Researcher: The target is a response regulator receiver protein from Chloroflexota: MVVIVDDEPEMRELLVEMLDREDIEALAVDPSNSMEAIRRLQPEVVLLDITMPSISGYDILENIRSDPLLCDTFVIMVTGLAGIEEVAAGLERGADDYITKPFSMEELVVRVRRGFR

The starting design is an antibody Fv, numbered sequentially along each chain: VH: EVQLVESGGGLVQPGGSLRLSCAASGYTFKNAFMNWVRQAPGKGLEWVGDIYTQTSQQNYNQNFKDRFTISRDKSKNTAYLQMNSLRAEDTAVYYCARGTFEFDPSDALDYWGQGTLVTVSS VL: DIQMTQSPSSLSASVGDRVTITCRASESITEFNQSYLNWFQQKPGKAPKLLIYSASSLQSGVPSRFSGSGSGTDFTLTISSLQPEDFATYYCHQNYSTSLAFGQGTKVEIK

Computed backbone of the complex, before any changes:
């Protein structure tokens, strides 16, 4: 299963719908509920938006990597137009992959499926 | 409106088994944790475990993990608590309660059933 | 496992009194400015009812005389002016970890 962390409701709905078309179970949550969902669901993949107003995707990534239960979770960072420097930082901080907005359904699904191995 | 109805409680002898049901209505049995919580007579609330209705991911209070099993049937909008090797100390009212991530804030157990009484007596 | 300890175990109060109940977690249950602490009210023979979620957010339909505060490990439920219908047992609850837990309860009795 996939947990999606994004502060924009429309993006959350879109990502869930894209993955549902490929029979990939997904739950999208607000950043404030991210760690609860990740701990309780123990997803194979987390899609983690980097730039969010109140909570940075990097802070969530750090908490995932610091938790012995979660530290091996496959994390895909999702970046916007201002994410060029953030892509490098995300990979250095232990993200497994990244995807740049805008992205195709094919690009999303291929990267997500890598995490299910 | 969301409604949860427990059933299957009753009198059972020590060492026996019993299966409780929690039927949900007015709510999609998707994207929710269905929780079992028990309360012995005159005592506090004790969390037994839960199940994520979409994936069947289960979490248990370690005190029950070896004797109790939580399951669900999505087609019936129903969660189950299978209790085996029952003891007198398992005498309690058993509640089901819903948590959901669909709305912020999250899994706070916003809806409860009425409870079903299980009595374990020799 | 995170243990939840309430104080006091019971109290006696009169209608109109200000009542304060505390709850302590054995480790922090606050992360990203979200406190995973909820308060429930239970009357004899009834199911628990959610009052407060996320430490301080009032559940829909709950009177404004109820309030919650705190962060980290220390939390408080306050009833600003106790009413006859508020004589009940109150429980704190954490939903931070995969193993959920309730406090032992605080019984509020009529004096």
């Amino acid at each position: 299963m996939v947990v999606i962390v994004d502060d924009e409701p429309e993006m959350r709905e879109l990502l869930v719908e894209m993955l549902d078309r490929e029979d990939i179970e997904a739950l999208a949550v607000d950043p404030s509920n991210s760690m609860e969902a990740i701990r309780r669901l123990q997803p194979e993949v987390v899609l983690l938006d980097i730039t969010m107003p109140s909570i940075s995707g990097y802070d969530i990534l750090e908490n995932i990597r610091s938790d012995p239960l979660l530290c091996d979770t496959f994390v895909i960072m999702v970046t916007g137009l201002a994410g060029i420097e953030e892509v490098a930082a995300g990979l250095e901080r232990g993200a497994d992959d990244y995807i740049t907005k805008p992205f195709s359904m094919e690009e999303l699904v291929v990267r997500v499926r890598r995490g299910f191995r | 409106e969301v409604q949860l109805v427990e059933s299957g409680g009753g009198l059972v002898q020590p060492g026996g088994s019993l299966r409780l049901s929690c039927a949900a209505s007015g709510y999609t049995f998707k994207n929710a944790f269905m929780n079992w919580v028990r309360q012995a007579p005159g005592k506090g609330l004790e969390w037994v475990g839960d199940i994520y209705t979409q994936t069947s991911q289960q979490n248990y209070n370690q005190n029950f993990k070896d004797r109790f099993t939580i399951s669900r049937d999505k087609s019936k909008n129903t969660a189950y608590l299978q209790m085996n090797s029952l003891r007198a100390e398992d005498t309690a009212v058993y509640y089901c309660a819903r948590g959901t991530f669909e709305f912020d804030p999250s899994d706070a157990l916003d809806y409860w059933g009425q409870g079903t009484l299980v009595t374990v007596s020799s | 496992d995170i243990q939840m300890t309430q104080s006091p175990s019971s109290l006696s109060a009169s209608v109109g009194d200000r009542v304060t109940i505390t709850c302590r977690a054995s480790e922090s249950i606050t992360e990203f400015n979200q406190s995973y602490l909820n308060w429930f009210q239970q009357k004899p023979g009834k199911a628990p009812k959610l009052l407060i979620y996320s430490a301080s957010s009032l559940q829909s339909g709950v009177p404004s005389r109820f309030s919650g505060s705190g962060s980290g490990t220390d939390f408080t439920l306050t009833i600003s002016s106790l009413q006859p219908e508020d004589f009940a047992t109150y429980y704190c609850h954490q939903n931070y970890s995969t193993s959920l837990a309730f406090g032992q309860g605080t019984k509020v009795e009529i004096k």

How does it sit?

Modeller: The structures and binding effects I describe are all computed, and none is measured. Heavy-chain F33 rests against target R40 and L41, heavy-chain Y52 covers target M1 and L41, and light-chain F32 lies across target M35, I55, D59, I60 and N63. Heavy-chain D50 and D107 form salt bridges with target R40, with D107 also near target E36. Light-chain E31 pairs with target R39.

Researcher: Does heavy-chain F33Q/Y52L with light-chain F32M weaken the interaction?

Modeller: Yes, the predicted interaction is far weaker. Three aromatic rings that cover largely hydrophobic target surface disappear together. Lost packing is a plausible cause, but this candidate has no reliable pose to inspect.

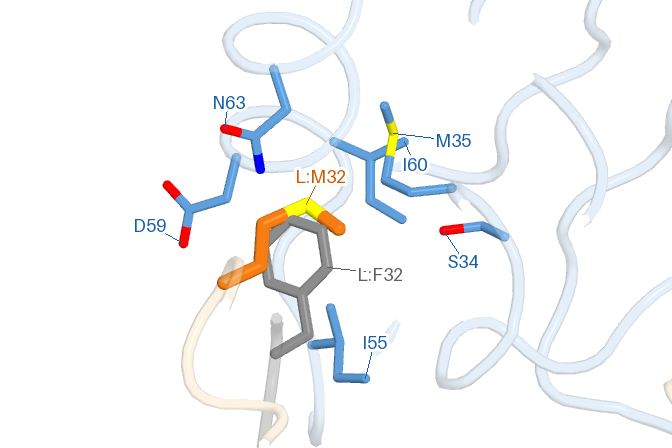
Light-chain F32M is shown with the old side chain gray, the new one orange, and target residues including M35, I55 and I60 blue. The close-ups each come from a single predicted structure, whose polar contacts are dashed; only those that persist from model to model count as bonds in the text.

Researcher: What's the binding outcome of heavy-chain Y52W/T55V with light-chain F32M?

Modeller: A predicted reduction. Heavy-chain W52 adds target L27, but heavy-chain V55 loses target M1, and light-chain M32 no longer reaches target M35 or I55. Three light-chain hydrogen bonds go while two heavy-chain ones appear. Methionine may cover its patch less fully than a ring, though its effect isn't isolated.

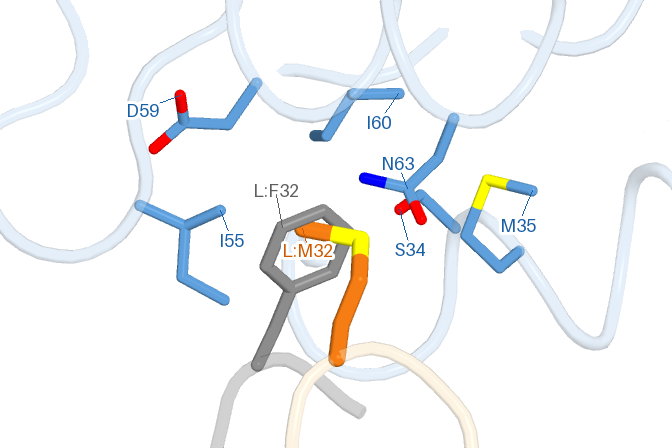
Light-chain F32M is shown with target S34, M35, I55, D59, I60 and N63.

Researcher: Is heavy-chain F33R with light-chain Y36L worth pursuing for binding?

Modeller: No, it is predicted to bind far worse, and its placement is uncertain. Arginine would bring positive charge beside target R40, and leucine lacks the hydroxyl that light-chain Y36 offers the target S32 backbone. Either could hurt.

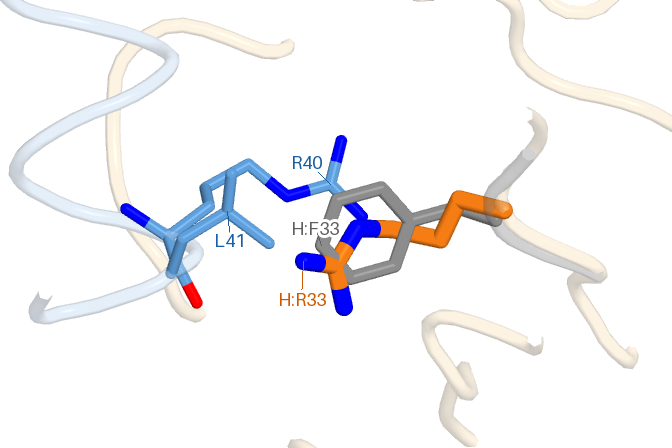
Heavy-chain F33R is laid onto the earlier pose beside target R40 and L41.

Researcher: Would heavy-chain D107A with light-chain N95R make the binder better?

Modeller: Probably, yes; predicted binding improves, and this becomes the working design. Alanine gives up a salt bridge to target R40 but removes a negative charge near target E36. Arginine turns a hydrogen bond to that glutamate into a salt bridge. Both plausibly suit its charge, so neither gets sole credit.

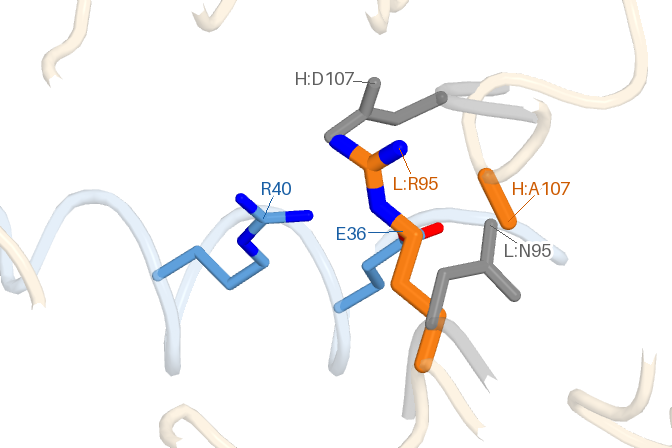
Light-chain N95R and heavy-chain D107A are shown with target E36 and R40.

Researcher: Does heavy-chain F33Q/Q57Y with light-chain Q34K weaken the interaction?

Modeller: Yes, the predicted loss is large. Heavy-chain Y57 contacts target R40 as well as L41, and light-chain K34 pairs with target E36. However, heavy-chain Q33 only grazes target R40 and leaves L41, while contacts with target M1, E25 and L27 drop away elsewhere. The additions apparently cannot cover those losses.

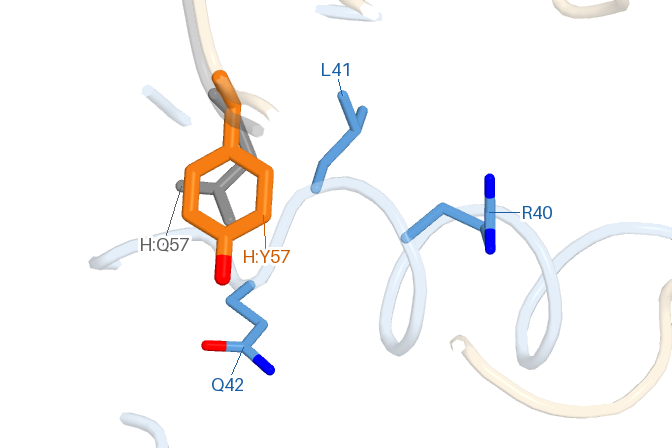
Heavy-chain Q57Y is shown with target R40, L41 and Q42.

Researcher: What's the outcome of heavy-chain Y52Q with light-chain Y36N/L100F?

Modeller: A large reduction in predicted binding. Heavy-chain Q52 keeps target L41 but loses M1, and light-chain N36 loses target S32 and E36. Light-chain F100 simply meets target R40, as leucine does. The smaller amides probably cannot span the gaps that the tyrosines fill.

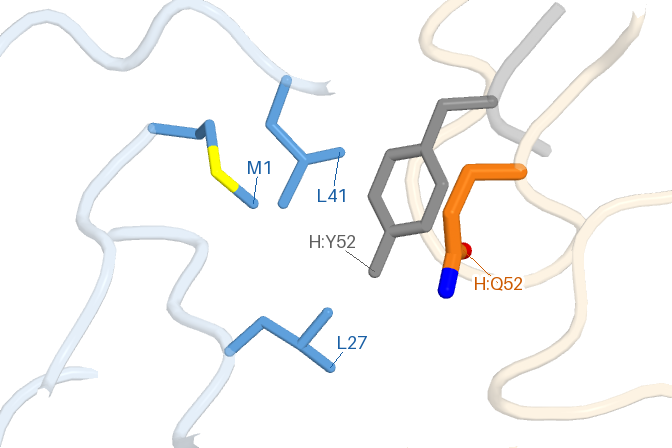
Heavy-chain Y52Q is shown with target M1, L27 and L41.

Researcher: Is heavy-chain N31D/F33V worth pursuing?

Modeller: No, it is expected to bind worse. Aspartate loses the contact with target L27, and valine only brushes target R40 and misses L41. Heavy-chain F103 also takes over from heavy-chain F101 against target L27 and E36. This suggests heavy-chain position 33 needs reach as well as hydrophobicity.

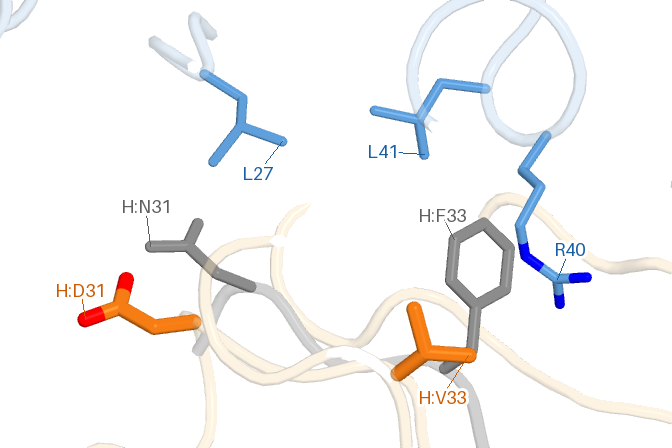
Heavy-chain N31D/F33V is shown with target L27, R40 and L41.

Researcher: Would heavy-chain Q54N/Q57Y with light-chain R95E make the binder better?

Modeller: Probably not; the prediction looks worse. Heavy-chain N54 preserves the hydrogen bond to target E25, while heavy-chain Y57 trades target L41 for R40 and Q42. Light-chain E95 gains a salt bridge to target R40 but puts an acid beside target E36 again. That repulsion may contribute, as may lost heavy-chain F101 packing.

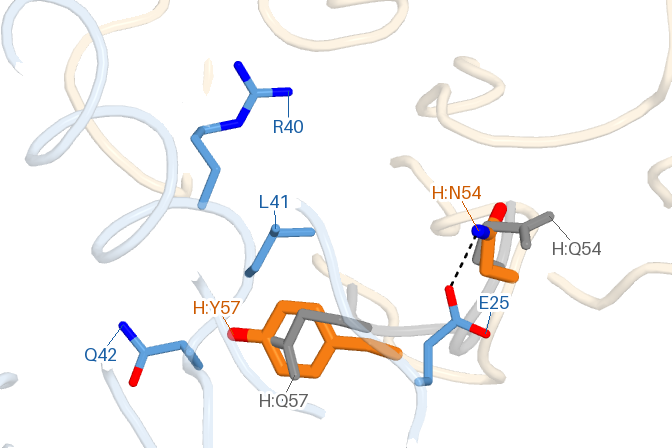
Heavy-chain Q54N/Q57Y is shown with target E25, R40, L41 and Q42.

Researcher: Does heavy-chain N59Y with light-chain E31W/R95Q weaken the interaction?

Modeller: Yes, predicted binding falls sharply. In the working design, heavy-chain N59 hydrogen-bonds to the target R40 backbone, and light-chain E31 and R95 pair with target R39 and E36. This candidate removes both charges and adds two bulky rings. No dependable pose emerges to show which matters most.

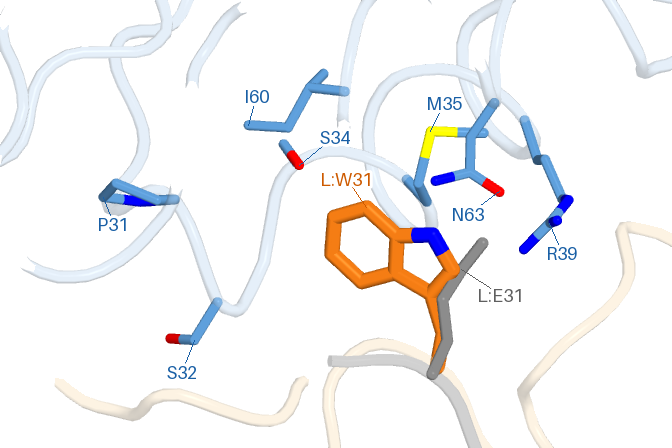
Light-chain E31W is shown with target residues including M35, R39 and N63.

Researcher: What's the binding outcome of heavy-chain F103Y/P105R/L109M?

Modeller: A predicted improvement, so all three substitutions join the working design. None of the old residues touches the target steadily, and of the new ones only heavy-chain R105 does, through a backbone hydrogen bond to target N33. Heavy-chain F101 gains target V29 and N33, and heavy-chain D104 pairs with target R12, though a contact with target L27 and a bond to E25 go. Replacing proline frees a backbone NH and may let this CDR-H3 loop settle differently, but the other substitutions could also contribute.

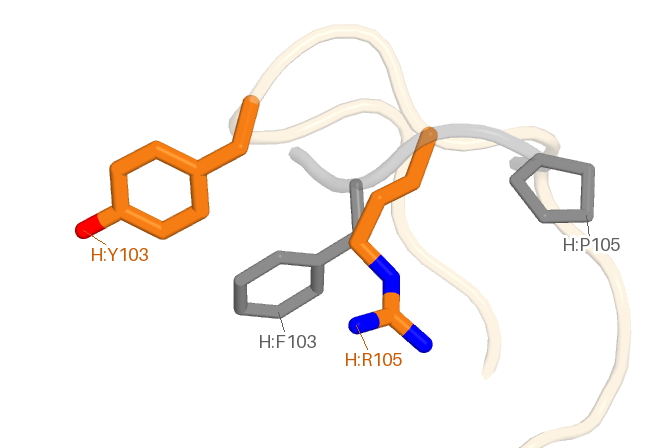
Heavy-chain F103Y/P105R is shown, with no target residue close enough to draw.

Researcher: Is heavy-chain T53W/T100A with light-chain R95T worth pursuing?

Modeller: Not for binding; the prediction is about the same, so the working design stays. Neither heavy-chain position holds a target contact before or after. Light-chain T95 replaces the salt bridge to target E36 with a hydrogen bond, and contacts elsewhere are both gained and lost. A positive charge there seems dispensable.

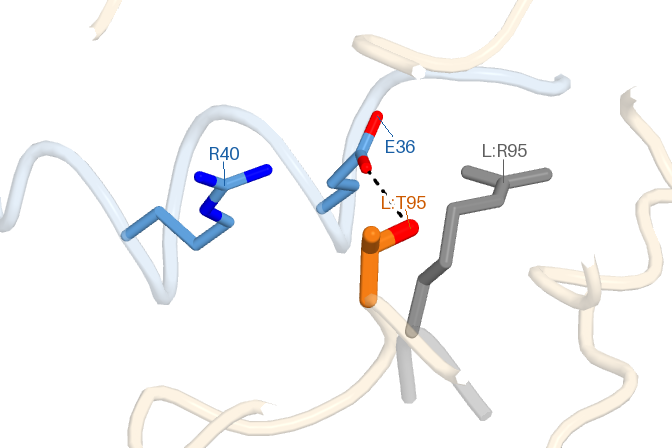
Light-chain R95T is shown with target E36 and R40.

Researcher: Would heavy-chain F33Q/T55V with light-chain Y96Q make the binder better?

Modeller: Probably not; computed binding is far worse. Heavy-chain V55 adds target E25 and A26, but heavy-chain Q33 loses target L41 and hardly reaches R40. Light-chain Q96 only skims target R39, where tyrosine both packs and hydrogen-bonds. Aromatic rings offer arginines a broad surface, which the glutamines probably cannot match.

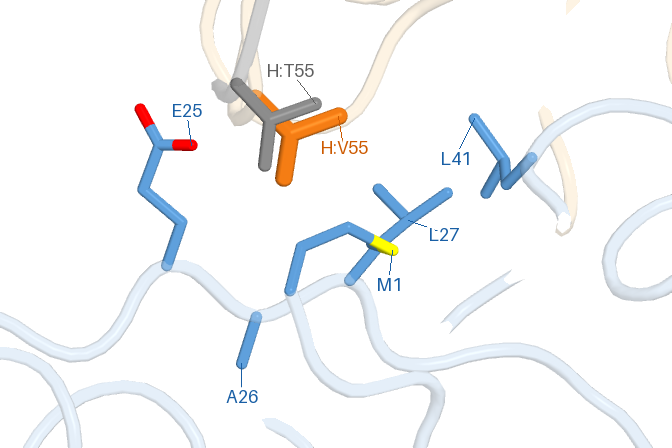
Heavy-chain T55V is shown near target M1, E25 and A26, with the old binder laid onto the new pose.

Researcher: Does light-chain E31A/F32L weaken the interaction?

Modeller: No, the modelled interaction is essentially unaffected, and the pair isn't carried forward. Leucine touches the same five target residues as phenylalanine, suggesting that this patch doesn't require a ring. Alanine loses the salt bridge to target R39 and the hydrogen bond to target N63. The contacts don't explain why that costs so little.

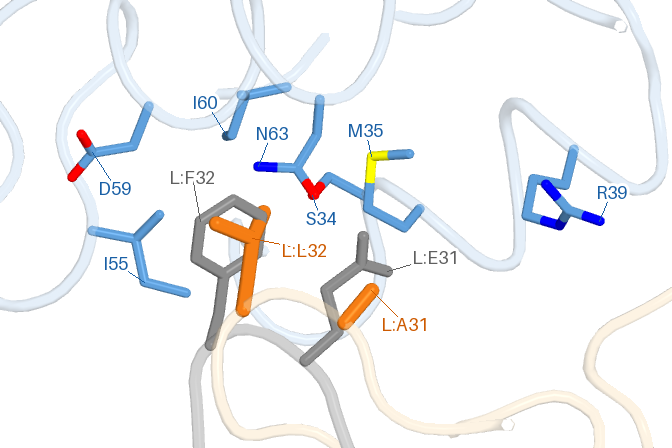
Light-chain E31A/F32L is shown with target residues including M35, R39, I60 and N63.

Researcher: What's the binding outcome of light-chain Y36H/R95N/T98A?

Modeller: A predicted improvement, making this the working design. Histidine keeps the packing against target E36 and adds a hydrogen bond to it. The restored asparagine swaps arginine's salt bridge for another, and the heavy-chain A107 backbone adds a third. Light-chain A98 touches target R40 instead of R39, which gains a bond from the light-chain Y96 backbone. Several neutral donors seem to suit the glutamate, though no substitution is isolated.

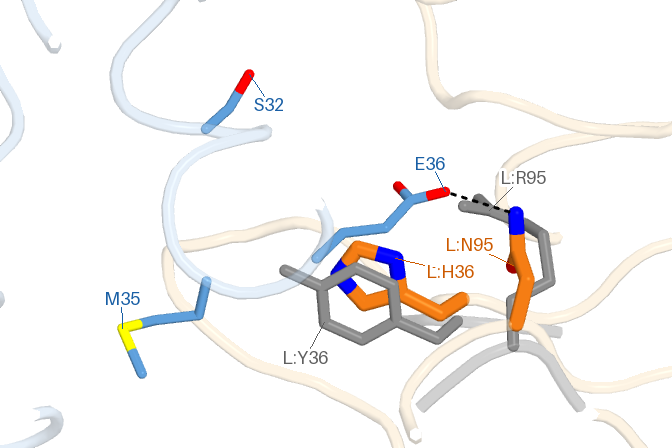
Light-chain Y36H/R95N is shown with target S32, M35 and E36.

Researcher: Is heavy-chain N59K/R105L worth pursuing?

Modeller: No, it is predicted to bind worse. Lysine loses the hydrogen bond to the target R40 backbone. Leucine keeps the backbone bond to target N33, but heavy-chain A107 loses its bond to target E36. Those losses may outweigh a new bond from heavy-chain Q57 to the target L41 backbone.

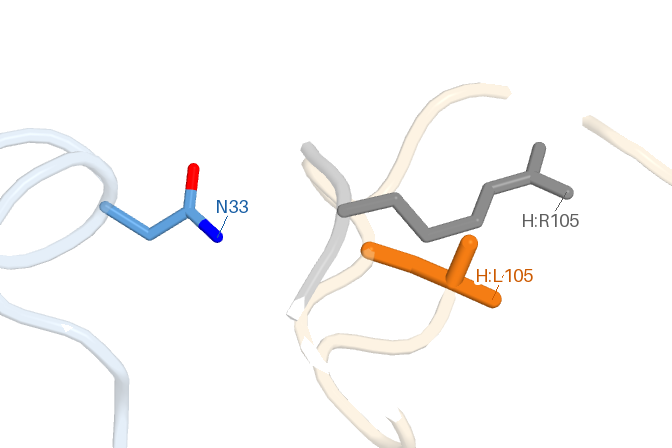
Heavy-chain R105L is shown with target N33.

Researcher: Would heavy-chain F33V/Q57E/S106W make the binder better?

Modeller: Probably not; expected binding is much worse. Valine again loses target L41 and most contact with R40, while heavy-chain E57 stays against target L41. Tryptophan lies against target N33, E36 and A37 but sacrifices serine's hydrogen bond to E36, and the salt bridge to target R12 goes too. Extra bulk apparently doesn't compensate.

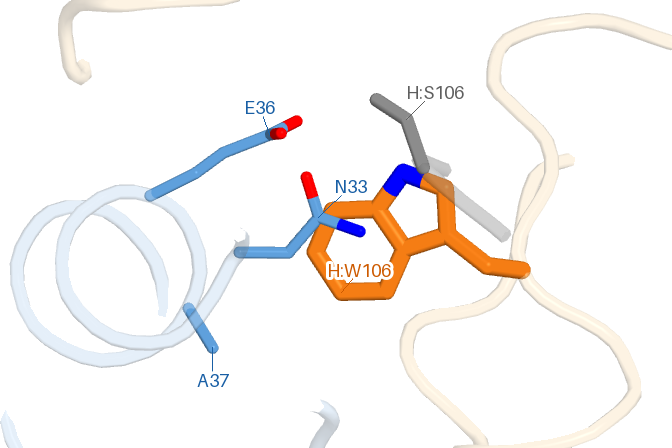
Heavy-chain S106W is shown near target N33, E36 and A37, with the old binder laid onto the new pose.

Researcher: Which design is best overall?

Modeller: The one carrying heavy-chain F103Y/P105R/D107A/L109M and light-chain Y36H/T98A, with light-chain position 95 back at asparagine. It is predicted to bind far better than the start, with a confidently modelled interface: VH: EVQLVESGGGLVQPGGSLRLSCAASGYTFKNAFMNWVRQAPGKGLEWVGDIYTQTSQQNYNQNFKDRFTISRDKSKNTAYLQMNSLRAEDTAVYYCARGTFEYDRSAAMDYWGQGTLVTVSS VL: DIQMTQSPSSLSASVGDRVTITCRASESITEFNQSHLNWFQQKPGKAPKLLIYSASSLQSGVPSRFSGSGSGTDFTLTISSLQPEDFATYYCHQNYSASLAFGQGTKVEIK

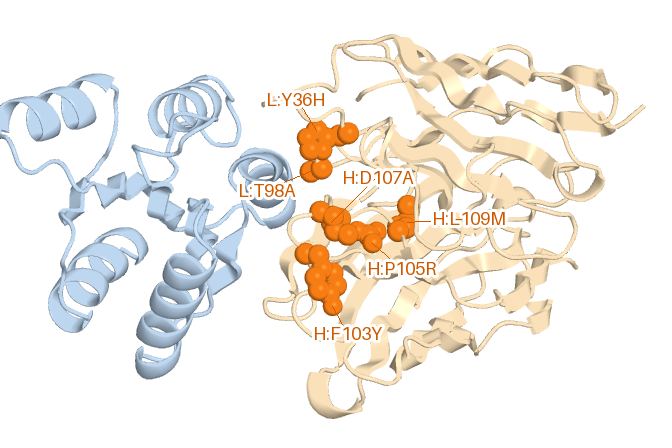
The final complex is shown with the target pale blue, the binder pale orange, and side chains that differ from the start as orange spheres.

Researcher: What does this target want from a binder?

Modeller: The predictions favor aromatic packing from heavy-chain F33 and Y52 around target L41, and from light-chain Y96 against target R39. Target R40 takes a salt bridge from heavy-chain D50 and a bond to its backbone from heavy-chain N59. Light-chain position 32 suits a hydrophobic side chain that reaches target M35 and I55, as phenylalanine and leucine do.

Around target E36, they favor hydrogen-bond donors: light-chain H36 and N95, heavy-chain S106 and the heavy-chain A107 backbone. They also favor a CDR-H3 loop that packs heavy-chain F101, offers its backbone to target N33 and brings heavy-chain D104 to target R12.

They argue against acids beside target E36 and against trading interface rings for smaller amides. Every candidate replacing heavy-chain F33 fares worse, although always alongside other substitutions, so the predictions favor keeping that ring against target R40 and L41.